Interviewer: How does a nanobody grip a site made mostly of loops, where greasy side chains lie among charges and exposed backbone? The target is the peptidase M12A domain of Xenopus laevis embryonic protein UVS.2.

Its sequence is: SAINDARFLWPKSADGIVPVPYNLSYSYNADQLALFKKAIQEFEALTCVRFVPWTTEVNFLNIMSNGGCGSLIGKNGGAQRLELDANGCMNMGIIQHELNHALGFYHEQNRSDRDDYVIIHTENIIPDFLKMFEKYNTNNLGIEYDYASVMHYSRYHYSINGDITIEPKPDPNVPIGQRDGLSILDISKINKLYECN

The starting nanobody, numbered sequentially along its chain, is: EVQLVESGGRLVRTGGSLRLSCAASGFTSGNYVVGWFRQAPGKEREVVAAIPLSKPTTWHADSVKGRFTISRDNAKNTVYLQMNSLKPEDTAVYYCAARPIYDVTDKGYAYWGQGTQVTVSS

Predicted starting complex, target first:
């Protein structure tokens, strides 16, 4: 669900699209480039968001490969890092997960109402990462909790002992943590946040 | 590729001590947790201790707290399990295993060693 501050949203252009400039600071191989292009093409096909090659824009995503997968939330001003490590992050859902962060979306289990939908097993979480499971005052856009969101952690995320850190309720077997790509509700949230038509 | 090789398992008497070693290679970052597991005959494999490679925090199962200590030596790329006050019920094959801190699979631990036998005699 979304950041609750419009200053962190990418501006909409006069023709109704939301251009988000990006630069690839790393020389990804041909297969990785094709995958990245496919990932951004889905945003273009299904939303008004357009990831475009950076030229002179002040605000842009600087996409790098430094050993992790990660992004800031929303537009932060200037060049902002988006990490897609070539050896671990070049997967359709992972790429889209990080791009969705850049559009202003938090993880699904950080929703203000998440305790109605999941149990967090703090005893199983690496203590240094407990803050990653905090609730935020999110803009939920009037859209229901999405266990299938590409933004949802898996049940073992940040586990120190290999036991479950996130348990869906009432049915603990509901699938979570998919990285196949944007869910139907992920797309709906983007379109609602950016007022796409 | 991540590779894990256990050593140090042997026969020890009740009340004795033993240190297991896990030689780890192929990690390109500290974004892993290394754990020691054990499997006694006819039992399910269980985690006994774990340590993130980039953090000082350790975890121990209740059944071994106060007796077992996990540690690491980053210079030697080795994770240790110091086992004190050993009991016959600690008899098992001990496995070293690793998982990414962030979740890339829904399986918990992804990389496994071949195991080392620990036998605690009365």

Designer: It combines packing with hydrogen bonds. Binder CDR2 residues A50, P52 and W59 gather around target I160, while CDR3 bonds to the backbone of the same target loop. Every structure and outcome here is computed, and none has been confirmed by experiment.

Interviewer: Call the best design so far the parent. What happens with P52→F and W59→H in CDR2, plus Y102→L and D106→Y in CDR3?

Designer: That variant is expected to hurt badly. In the parent, P52 rests against target I126 and I160, W59 covers target I160 and N161, and D106 forms a salt bridge with target R155. Tyrosine cannot supply that charge, but the variant has no reliable pose, so the cause stays open.

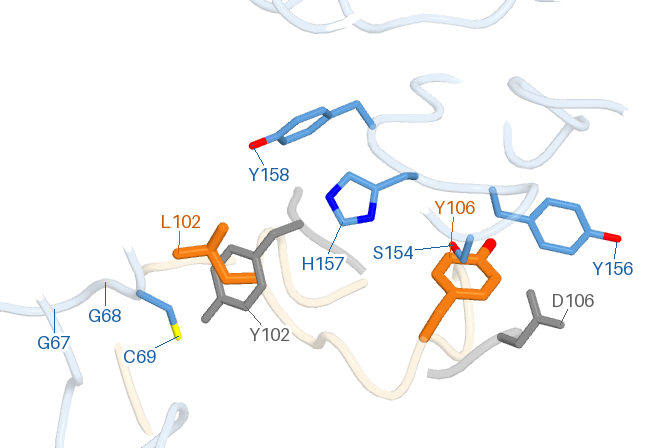
Binder D106→Y and Y102→L near target S154, Y156, H157 and Y158, with old side chains gray, new ones orange and target residues blue. Throughout, dashed lines are the polar contacts of just the one model drawn; the description keeps to bonds found in a majority of the models.

Interviewer: And V33→Y in CDR1, with P52→Y, W59→L and G108→D?

Designer: These are also expected to hurt greatly, leaving the nanobody's placement uncertain. Binder V33 only grazes target I126, S159 and I160, close to where P52 packs. Two tyrosines might crowd that spot, though losing the W59 ring could matter as much.

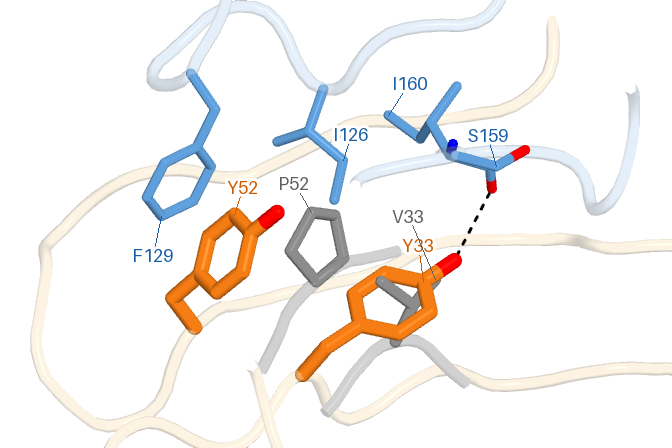
Binder V33→Y and P52→Y beside target I126, F129, S159 and I160.

Interviewer: What about K55→W, T57→E and T58→V, all in CDR2?

Designer: Expect them to hurt severely. The parent's K55 lies against target D128 and F129, and its T57 hydrogen-bonds to D128. Glutamate would put a negative charge beside that aspartate just as the lysine's positive charge disappears. Without a dependable pose, repulsion is only an inference.

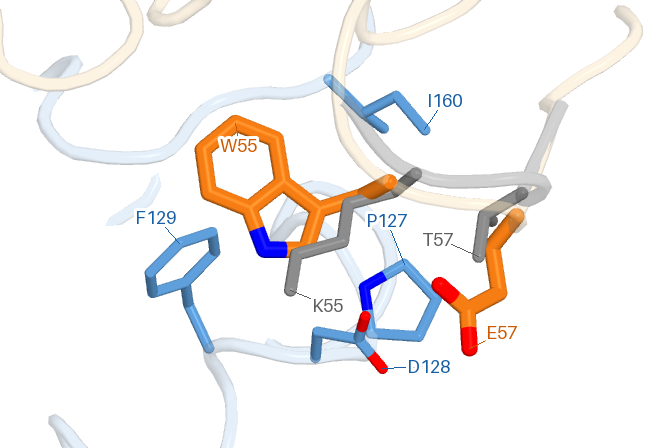
Binder T57→E and K55→W with target P127, D128, F129 and I160.

Interviewer: Suppose W59→T comes with R99→V, I101→A and D106→E.

Designer: The combination is expected to hurt a great deal, and no trustworthy complex emerges. In the parent, R99 bonds to the backbone of target Y156 and S159, while I101 nestles against target I126, F129 and Y158. Valine's side chain cannot donate those bonds and alanine fills less space, so there are several plausible losses.

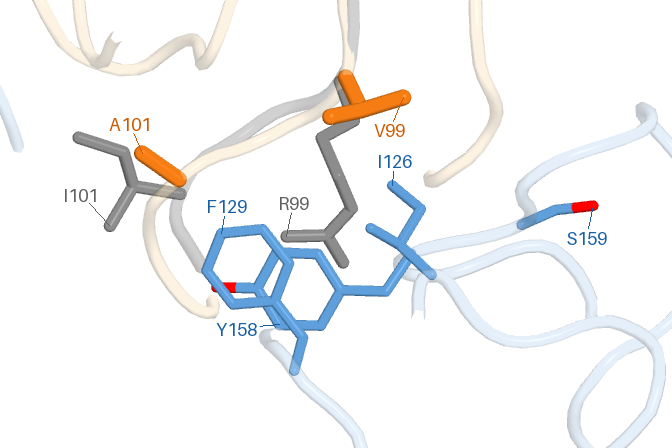
Binder I101→A and R99→V near target I126, F129, Y158 and S159, with the old binder laid onto the new pose.

Interviewer: How do K55→L, G108→P and Y109→F fare?

Designer: They are expected to help, and this variant becomes the parent. Where G108 hardly reaches target Y156, proline packs against both Y156 and G162, and may stiffen CDR3. F109 gives up the tyrosine's hydrogen bond to the target I160 backbone but lies against N161 as well as G162. L55 keeps contact with target D128, though it and binder I101 both lose F129. Elsewhere, binder Y102 gains target Y158. Added packing may outweigh the losses, but no single replacement can take the credit.

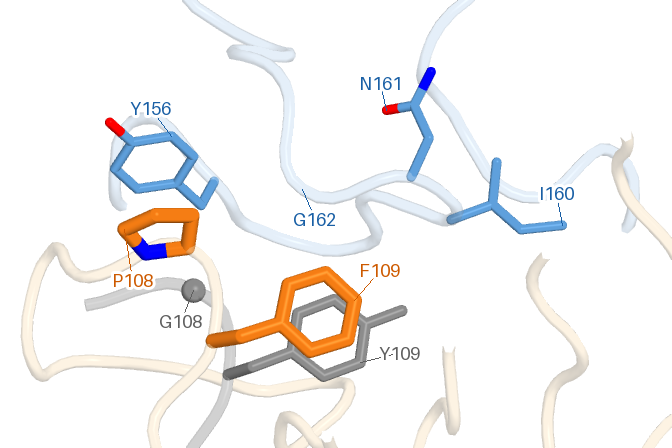
Binder Y109→F and G108→P with target Y156, I160, N161 and G162.

Interviewer: Within CDR3, what about I101→V, Y102→E, D106→N and A110→P?

Designer: This set is expected to help too, and all four carry forward. V101 keeps the backbone pairing with target Y158 and, although smaller, regains F129. E102 lies against target H157 and Y158 as the tyrosine does. N106 loses the salt bridge to target R155, which therefore looks dispensable here, and P110 makes no lasting contact. Binder S29 gains a hydrogen bond to target D85, and binder D103 now bonds to target S154 through its side chain, so the benefit may partly come from the loops settling differently.

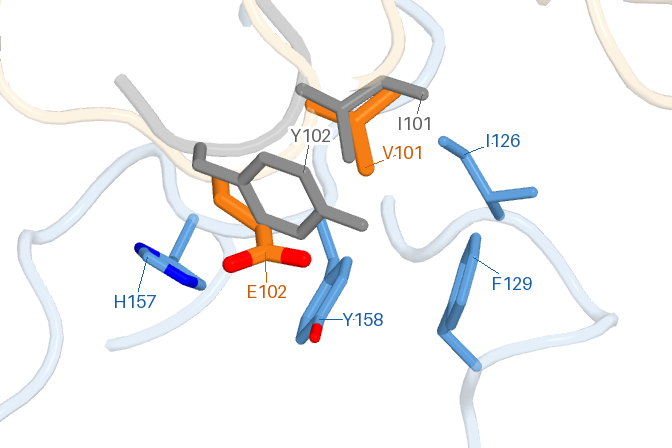
Binder I101→V and Y102→E with target I126, F129, H157 and Y158.

Interviewer: And T28→I in CDR1, paired with R99→K?

Designer: The pair is expected to help slightly, enough to become the parent. I28 leans on target N87, as threonine does. K99 preserves the hydrogen bonds to the backbone of target Y156 and S159, where a positive donor suits the carbonyl oxygens, but loses the packing against Y156. These contacts don't explain the small gain.

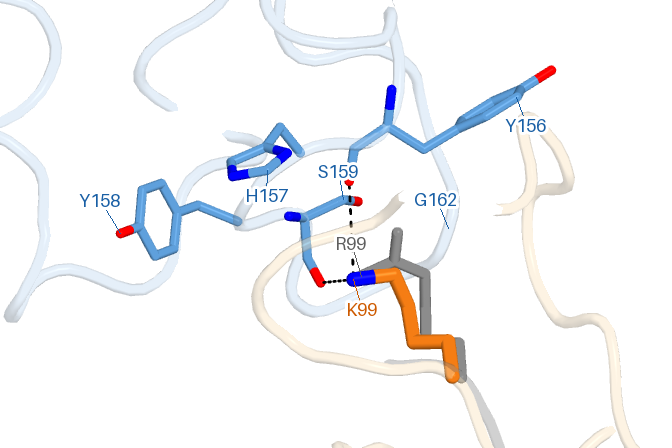
Binder R99→K beside target Y156, H157, Y158 and S159.

Interviewer: What if S29→F accompanies K99→R?

Designer: That is expected to hurt. The parent's S29 hydrogen-bonds to target D85 and to the backbones of G68 and N87. Phenylalanine, bulky and without a hydroxyl, holds no stable contact there, and binder I28 loses N87 too. R99 retains both backbone bonds, so suspicion falls on position 29.

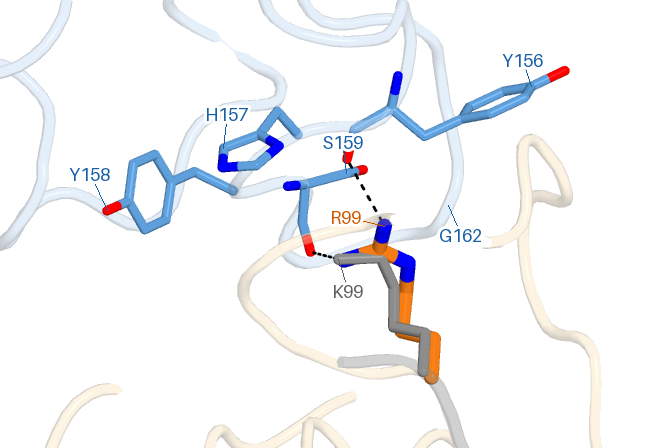
Binder K99→R alongside target Y156, H157, Y158 and S159.

Interviewer: Consider I28→Q, K99→Q and E102→L.

Designer: Together they are expected to hurt heavily. Neutral Q99 bonds to the backbone of target S159 but no longer Y156. L102 keeps target Y158 and loses H157, while Q28 only brushes target N87. Binder S29 also loses its bonds to target G68 and D85. New contacts from binder N106 apparently cannot offset this loosening of two loops.

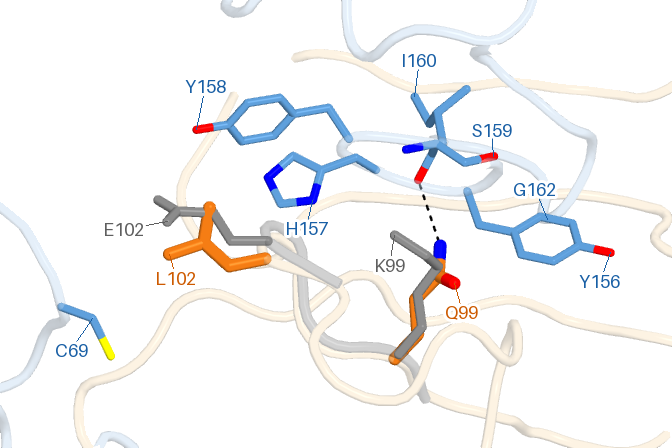
Binder K99→Q and E102→L near target Y156, H157, Y158 and S159.

Interviewer: What comes of P52→F, K107→M and F109→N?

Designer: They are expected to hurt sharply, with no credible pose to inspect. Phenylalanine may be too large for proline's place against target I126 and I160, and asparagine removes the ring covering target N161 and G162. The parent's K107 scarcely meets target Y156, so it has less direct contact to lose.

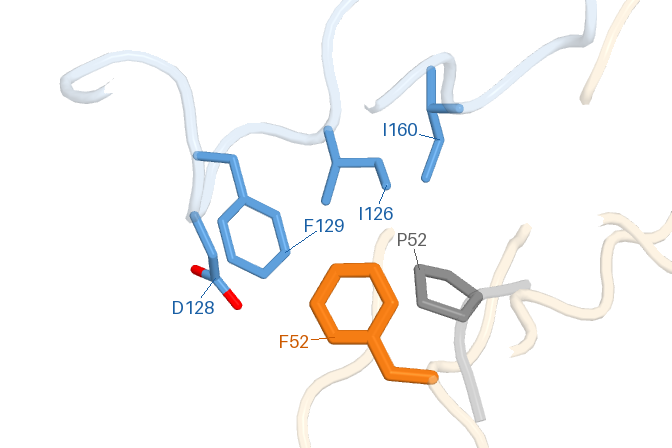
Binder P52→F with target I126, D128, F129 and I160.

Interviewer: And I28→Q with W59→N and F109→S?

Designer: This variant is expected to hurt badly as well. In the parent, W59 and F109 both press against target N161. Small polar side chains would offer that loop much less surface, although the new placement is too uncertain to confirm this.

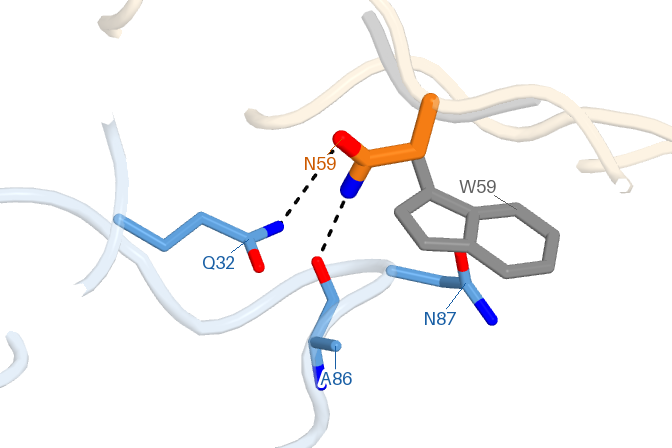
Binder W59→N near target Q32, A86 and N87, with the old binder laid onto the new pose.

Interviewer: How about S29→H, K99→H and P108→M?

Designer: Those replacements are expected to hurt greatly. H29 loses the serine's whole hydrogen-bond network, and H99, shorter than lysine, reaches the backbone of target S159 but not Y156. M108 keeps proline's partners, yet binder V101 loses target F129 and binder F109 loses target N161. The missing polar bonds are a likely contributor.

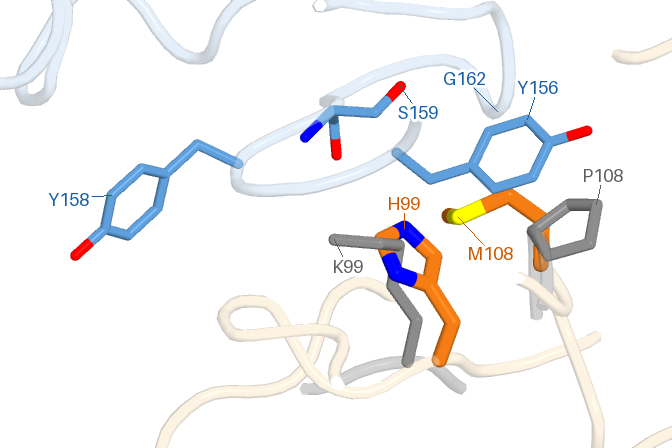
Binder P108→M and K99→H with target Y156, Y158, S159 and G162.

Interviewer: What does K99→R do alongside K107→V?

Designer: It is expected to make little difference, so the parent stays. R99 bonds to the backbone of both target Y156 and S159, and V107 skims Y156 just as lysine does. Binder I28 loses target N87 without evident cost. This supports the inference that S29→F is the harmful member of the earlier pair.

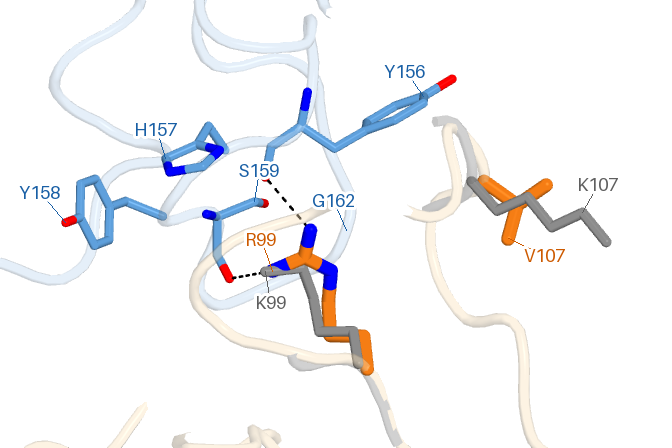
Binder K99→R and K107→V near target Y156, H157, Y158 and S159.

Interviewer: And V33→W with W59→V?

Designer: The swap is expected to hurt severely, and it yields no reliable arrangement. A tryptophan at 33 may crowd target I126 and I160, while valine at 59 offers little cover for target I160 and N161. The two effects cannot be separated.

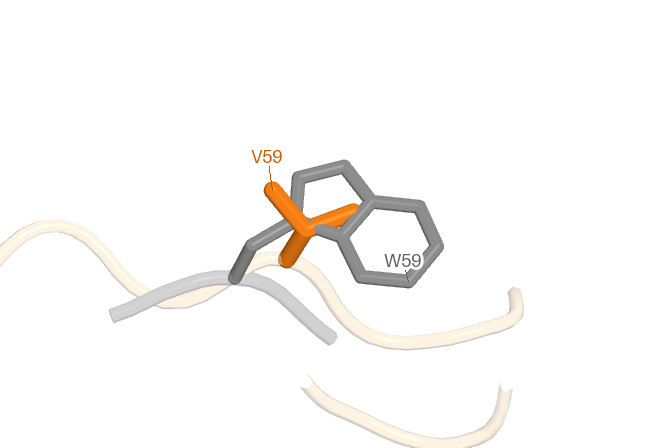
Binder W59→V, with the old binder laid onto the new pose and no target residue close enough to draw.

Interviewer: Which design comes out best overall?

Designer: The one carrying T28→I, K55→L, R99→K, I101→V, Y102→E, D106→N, G108→P, Y109→F and A110→P. Its interface is confidently modelled and predicted to be far better than the starting one.

Its sequence is: EVQLVESGGRLVRTGGSLRLSCAASGFISGNYVVGWFRQAPGKEREVVAAIPLSLPTTWHADSVKGRFTISRDNAKNTVYLQMNSLKPEDTAVYYCAAKPVEDVTNKPFPYWGQGTQVTVSS

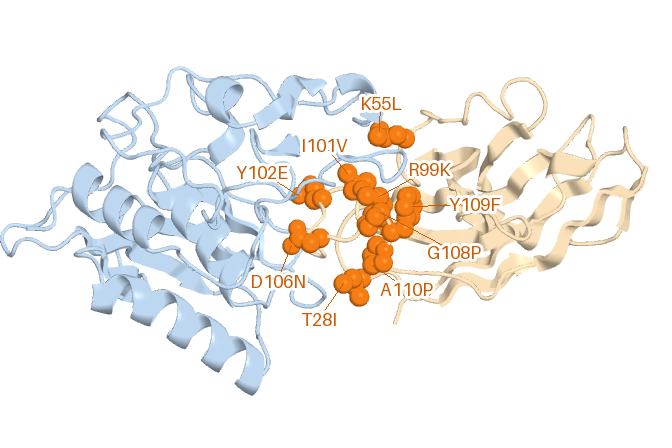
The whole final complex, with the target pale blue, the binder pale orange and side chains that differ from the start as orange spheres.

Interviewer: So what does this target want from a binder?

Designer: The predictions favor enclosing the target loop from Y156 to G162. On the binder, that means a long positive donor at 99, lysine or arginine, and a branched hydrophobic residue at 101 whose backbone pairs with target Y158. Compact P52 and P108, aromatic W59 and F109, and acidic E102 and D103 complete the enclosure. At the edges, the small hydroxyl side chains of binder S29 and T57 suit target D85 and D128.

The predictions disfavor variants with bulky rings at binder positions 29, 33 or 52, smaller residues at 59, small polar ones at 109, or shorter, neutral ones at 99. Because every variant combines replacements, each of these preferences remains an inference.